Reading a minibinder interface through its substitutions

The target is a 3'-5' exoribonuclease Rv2179c-like domain-containing protein, or possibly one domain of it: MERRDVTIDIETWGTPENSGYNIIIPNYALVVVPEEPRTYDLEWMYVQMPIQPQINKGLSLDADALSFWHDMCAKEYSRAYEEMKKSLTLNTCEIRTRNYAPTASKGDSPMKVNDPTTMVEFFISNYSRNTGKLWGNGCNFDCSILQENHRVMYNNGKMWRYDAPQNARSLKDLLSDEERAEMDSIVQDYLGRFETTVRVECGLTNLQLHHPLYDAAREALQVSYCRMKKKG

The starting binder, 80 residues long: MREEILEDLMELMEEVALEVSEEFIEEMKEDLKEAFEENPEAKSFIDIIDLFLKVLQRHGARLKAAEFKERYDELSEKYG

Co-folded model of the target and the binder:
Amino acid sequence: MERRDVTIDIETWGTPENSGYNIIIPNYALVVVPEEPRTYDLEWMYVQMPIQPQINKGLSLDADALSFWHDMCAKEYSRAYEEMKKSLTLNTCEIRTRNYAPTASKGDSPMKVNDPTTMVEFFISNYSRNTGKLWGNGCNFDCSILQENHRVMYNNGKMWRYDAPQNARSLKDLLSDEERAEMDSIVQDYLGRFETTVRVECGLTNLQLHHPLYDAAREALQVSYCRMKKKG
Amino acid sequence: MREEILEDLMELMEEVALEVSEEFIEEMKEDLKEAFEENPEAKSFIDIIDLFLKVLQRHGARLKAAEFKERYDELSEKYG
């Protein structure tokens, strides 16, 4: 069984410098790092969280984060902004996942749960056999904020091993300029194919920069490229 | 209604639990029954799924993820 490394991307209504780690998360995604970076057949989980329950638990938001979404993202990343706002009308968490193959039919219904932590643990562990690293960009943002959020919301701050978080930025910084250019070219092509496949087959029409699934997939391909170069 | 959901979830455990003994599955089923008895306020399908997932988590159960999602969709249509 291959080592299962997963990338994570969260979206937040706060920043650590203003709110610490006690921050509202409207949505986040996890993507399995593929063995080969030239693929768009990715395993992924996309979680949307209702906003009101997070407010009720005392999680924070701040003006800088909301200004970023309203003043910049609404103009340039309007689909990601519209996707993030869907969490305002949710009553439960909604989970979409693609396991082992792109077999989901168009318009798949989400799994609705009050507490997503068990499904997140299952996705990261893939049956607890070969759990690898959890990659964030940087992990001290994505992993730490999600961990504190779910500790507050669900009394579960231990969805992964304490030594799983790794910083994808540090790995990418080891690439030469030529390797970086090659990586960027591969990622651009296959991330575009991934977006198309998810849009057509799963009905997720808002993938773009600042959509957590899109960003987590981009980083999964980047980490895959870096691992391939280190091995060979 | 709750009893029907409970029976379907116990059958689901058998179908989707990965690499566990029949004795382990029977222990999980008994814990699920206890969770149902101890949480009568959990009446909606969503609340009941949360109980089910917590039982699996408590036992460290591993799941056939694709089969679980398929069965979840069927149960959600039936009870949701």

The site takes in a target strand (Met111 to Val113), a helix (including Thr118, Met119, Glu121 and Phe122) and nearby loops (including Ser109, Asn114 and Asp115). All structures and effects described here are unverified predictions from a structural model. Each variant is compared with the template, the best design so far. The first template is the starting binder, which the model cannot place on the target with confidence.

Is predicted binding preserved when A61V and A66G are made together? Preserved and improved. The binder now settles into a defined position, with the backbone of its loop residue Val61 hydrogen bonding to target Asn126. Gly66, in binder helix 4, makes no lasting contact. A backbone bond does not require valine, so the contacts leave the gain largely unexplained, and neither substitution can be credited alone. This variant becomes the template.

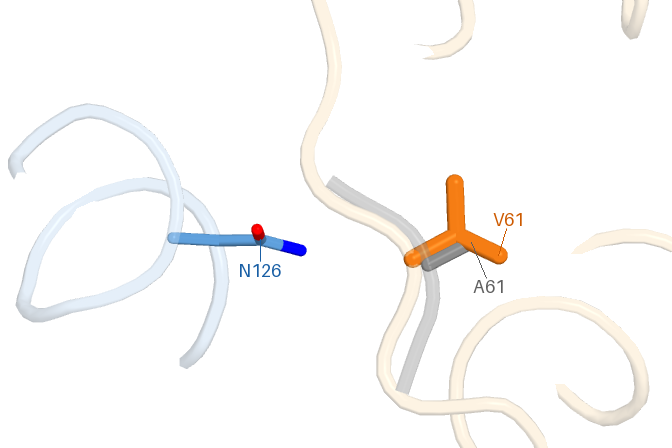
A61V beside target Asn126, with the old side chain in gray, the new one in orange and target residues in blue. Only one of the repeated predictions is pictured each time, with dashes for its possible hydrogen bonds; a bond that most other predictions lack is treated as absent in the text.

Does the L53I variant gain or lose predicted affinity? It loses a great deal. Leu53, in binder helix 3, rests against target Thr118 and Met119, whereas with isoleucine no reliable complex emerges. The two side chains are equally large and nonpolar, but isoleucine branches next to the backbone, which probably suits both the helix and this surface less well. Leu53 stays.

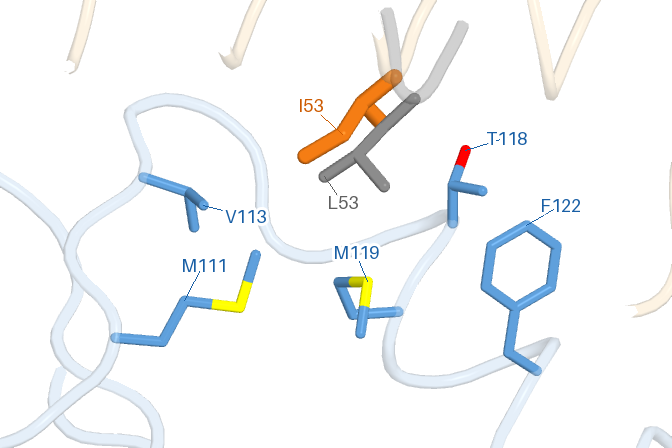
L53I with target Thr118, Met119 and Phe122.

Does R62Q improve modelled binding? No, it makes binding much worse. Binder loop residue Arg62 lies against target Asn126 and Arg129, its backbone hydrogen bonding to Asn126. Glutamine removes a positive charge from beside Arg129, which might seem helpful, yet the binder's placement becomes uncertain. Perhaps the packing of the long arginine outweighs the repulsion. The template is unchanged.

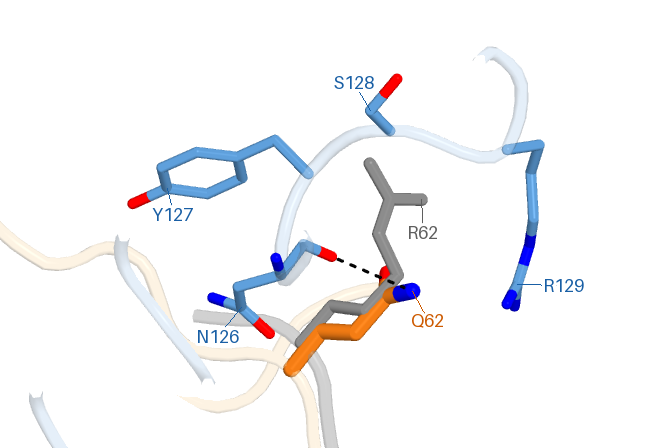
R62Q with target Asn126 through Arg129.

Consider A65M. Does it raise, lower or preserve predicted binding? It raises it. In binder helix 4, Ala65 touches target Asn99 and Tyr127, while Met65 meets target Met119 instead, plausibly a good nonpolar partner for a long, flexible side chain. Other contacts shift too. Binder Lys69 gains a hydrogen bond to the backbone of target Ser109, binder Glu19 loses its salt bridge to target Arg129, and binder Gln57 loses hydrogen bonds to target Thr118 and Asn156. Met65 joins the template.

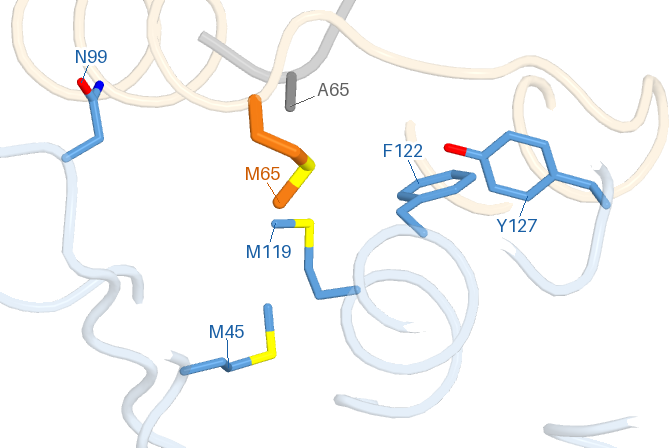
A65M with target Asn99, Met119 and Tyr127.

Is complex formation favoured or disfavoured by Q57K? Disfavoured, the model predicts. Gln57, in binder helix 3, leans on target Thr118 and hydrogen bonds to target Glu121. Lysine keeps the Thr118 contact and both packs and forms a salt bridge with Glu121, but binder Lys54 loses its own salt bridge to target Asp115. The new charge pair apparently does not repay that loss, and Gln57 is retained.

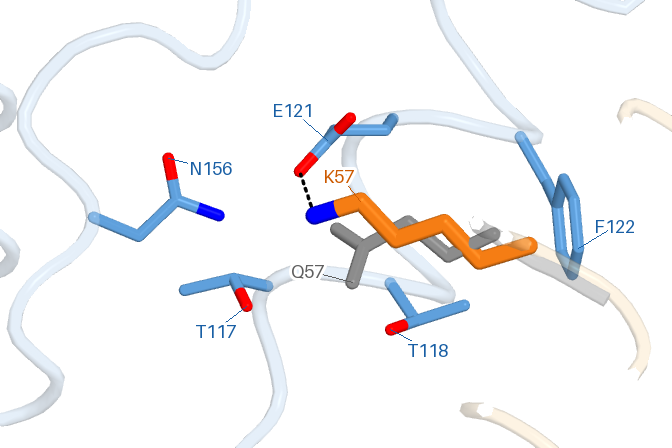
Q57K with target Thr118 and Glu121.

Is predicted binding preserved in the variant with D50S and M65V? No, it is sharply reduced, with no dependable binding position. Asp50, in binder helix 3, sits against target Asn114 and hydrogen bonds to both its side chain and its backbone. Serine is shorter and uncharged, and valine may not reach target Met119 as binder Met65 does. Either could be responsible, and neither is kept.

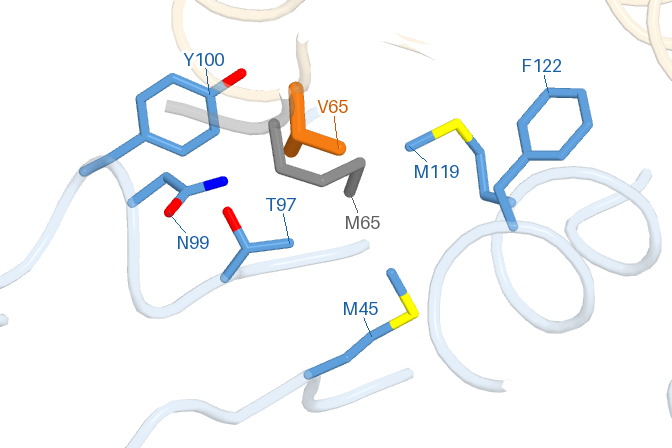
M65V with target Met45, Met119 and Phe122.

Does the variant with Y72F and D73N gain or lose predicted affinity? It loses affinity. Tyr72, in binder helix 4, lies on target Met111 and hydrogen bonds to the backbone of target Lys112. Phenylalanine contacts Met111 and Val113 but has no hydroxyl, and the bond disappears. Binder position 73 only grazes the target in either form. Binder Lys69 trades its backbone partner, target Ser109, for Thr97, and the salt bridge from binder Lys54 to target Asp115 breaks. The missing hydroxyl is a plausible cause, though not an isolated one. The template stands.

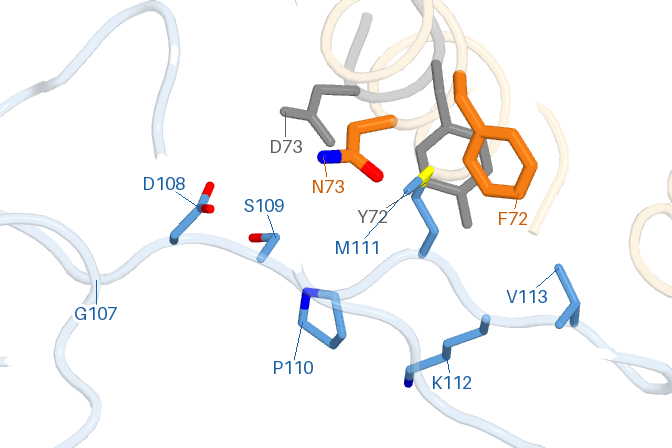
Y72F and D73N with target Ser109 through Val113.

Does pairing D50T with L53T improve modelled binding? No, it makes binding far worse, and the model cannot settle on a complex. Threonine probably cannot reproduce the bonds from binder Asp50 to target Asn114, and offers less nonpolar surface than binder Leu53 to target Thr118 and Met119. Like isoleucine, it also branches early. The two effects cannot be separated, and both substitutions are dropped.

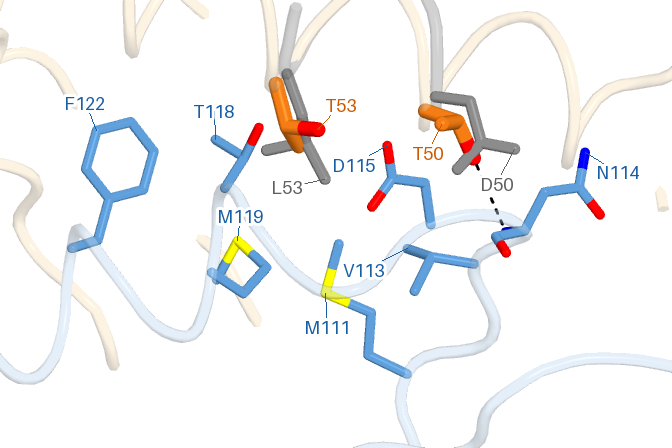
D50T and L53T with target Asn114, Thr118 and Met119.

Consider I46W. Does it raise, lower or preserve predicted binding? It lowers it greatly. Ile46, in binder helix 3, nestles against target Thr92, Lys112 and Val113. With tryptophan the binder has no clear placement, suggesting that the large, rigid ring does not fit here. It is not carried forward.

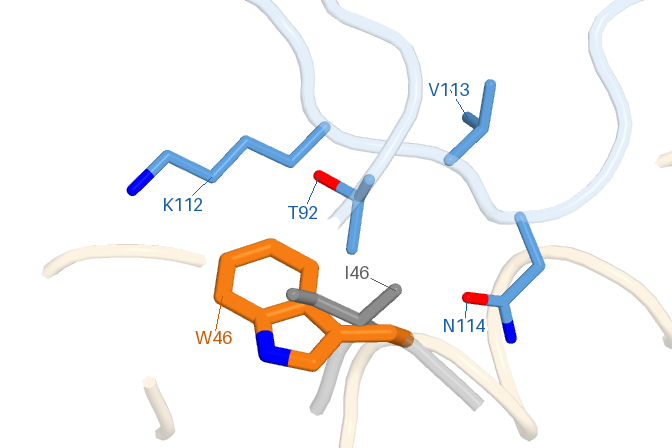
I46W with target Thr92, Lys112 and Val113.

Is complex formation favoured or disfavoured by Y72I? Strongly disfavoured in the model. Isoleucine still touches target Met111, but tyrosine's hydrogen bond to the target Lys112 backbone is gone, and binder Phe68 also loses contact with Met111. New contacts, from binder Gln57 to target Thr118 and binder Lys69 to target Thr97, do not compensate. Together with the phenylalanine variant, this suggests that both ring and hydroxyl matter. Tyr72 remains.

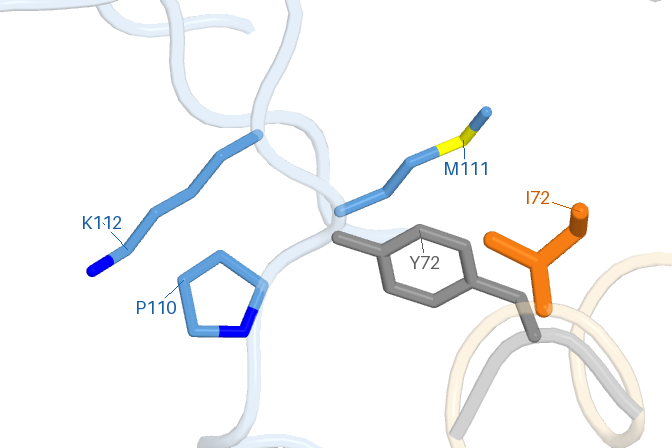
Y72I with target Pro110, Met111 and Lys112.

Is predicted binding preserved with D50H and E77Q? No, it falls steeply, and the complex is no longer well defined. Binder Glu77, in helix 4, has no persistent target contact, so suspicion falls on replacing binder Asp50, whose bonds to target Asn114 a bulkier histidine may be unable to make. That remains an inference from a paired change. Neither substitution is adopted.

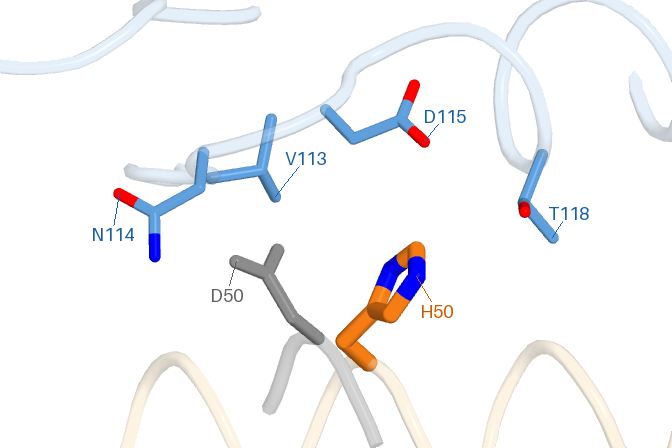
D50H with target Val113, Asn114 and Asp115.

Does the E77L variant gain or lose predicted affinity? It gains affinity. Neither glutamate nor leucine holds a contact with the target, although binder Asp50 now packs against target Val113 and binder Lys54 against target Asp115. Leucine may steady helix 4, but the contacts do not show how the benefit arises. Leu77 enters the template.

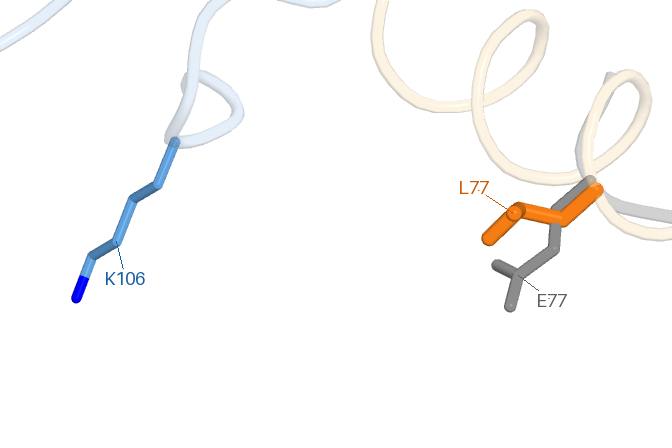
E77L with target Lys106.

Does combining D50L with L56M improve modelled binding? No, it makes binding much worse, leaving no trustworthy arrangement of the two proteins. Leucine's side chain cannot make the hydrogen bonds that binder Asp50 makes to target Asn114. Methionine may also disturb the fit of binder Leu56, in helix 3, against target Phe122. The share of each is unknown, and the template keeps both original residues.

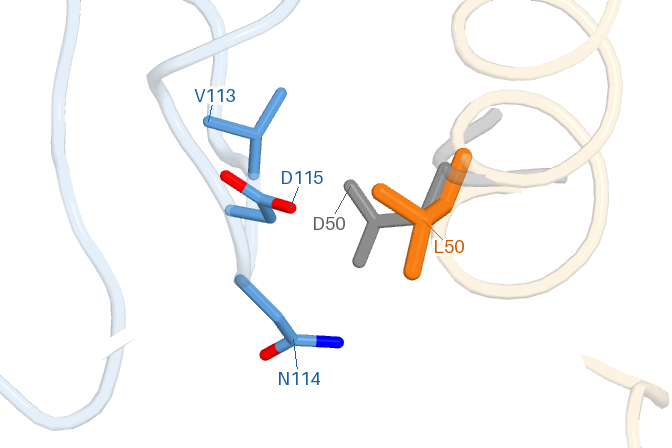
D50L with target Val113, Asn114 and Asp115, the variant overlaid on the template's bound position.

Consider D47E. Does it raise, lower or preserve predicted binding? It lowers it substantially. Asp47, in binder helix 3, hydrogen bonds to target Asn114, which glutamate only brushes. Binder Asp50 and Lys54 also lose their packing against target Val113 and Asp115, respectively. The charge is unchanged, so the extra carbon probably misplaces the carboxylate. Asp47 stays.

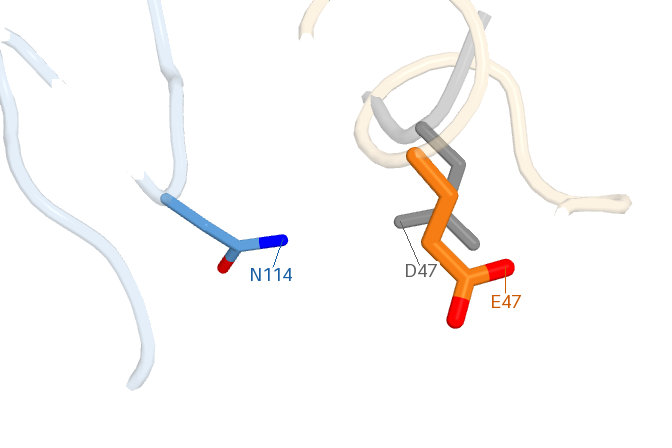
D47E with target Asn114.

Is complex formation favoured or disfavoured by I46V with Y79F? Favoured, according to the model. Binder Val46 keeps isoleucine's contacts with target Lys112 and Val113 but not Thr92, and binder Asp50 no longer packs against Val113. Binder position 79, in helix 4, has no stable target contact before or after. These contacts do not explain the gain, which cannot be assigned to either substitution. Both are kept.

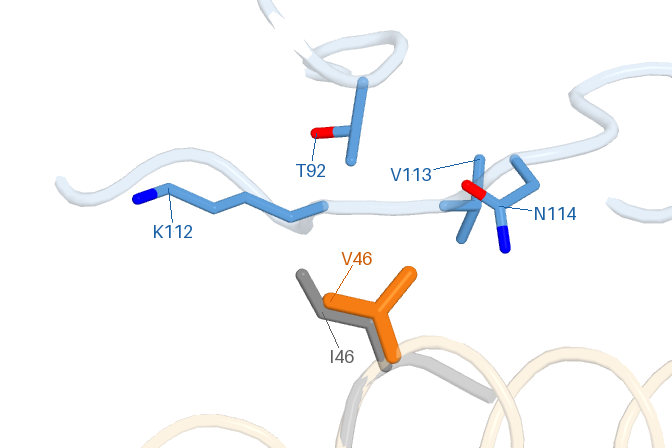
I46V with target Thr92, Lys112 and Val113.

This variant is the best overall, with a confidently modelled interface and far better predicted binding than the starting binder. It carries I46V, A61V, A65M, A66G, E77L and Y79F: MREEILEDLMELMEEVALEVSEEFIEEMKEDLKEAFEENPEAKSFVDIIDLFLKVLQRHGVRLKMGEFKERYDELSLKFG

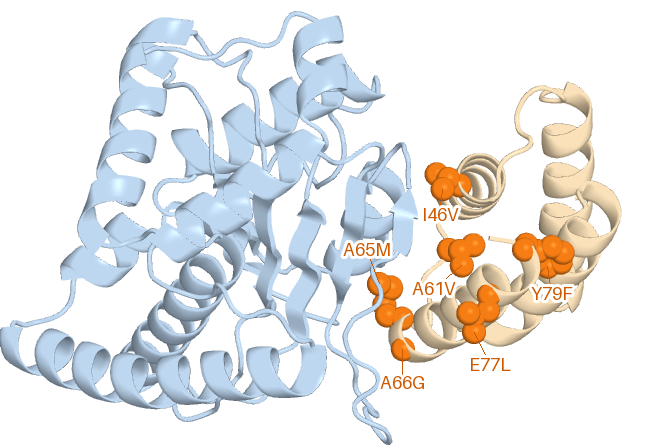
The final complex, with the target in pale blue, the binder in pale orange and side chains that differ from the start as orange spheres.

For this target, the predictions favour a nonpolar centre built from binder helices 3 and 4. Leu53 covers target Thr118, Met119 and Phe122, with Leu56 and loop residue Leu63 also on Phe122, Met65 on Met119, and Phe68 on Met111 and Met119. Binder position 46 suits a compact nonpolar residue such as valine against target Lys112 and Val113.

Around that centre, the predictions favour precisely placed polar groups: binder Asp47 and Asp50 for target Asn114, Lys54 for Asp115, Gln57 for Glu121, and Lys69 and Tyr72 for the backbones of Ser109 and Lys112. Every variant replacing Asp50 fares much worse, although each carries a second substitution.

In the binder, the predictions argue against tryptophan at 46, a longer acid at 47, early branching at 53, lysine at 57 and giving up tyrosine at 72. They also argue against glutamine at 62, even though Arg62 is not among the final design's contacts.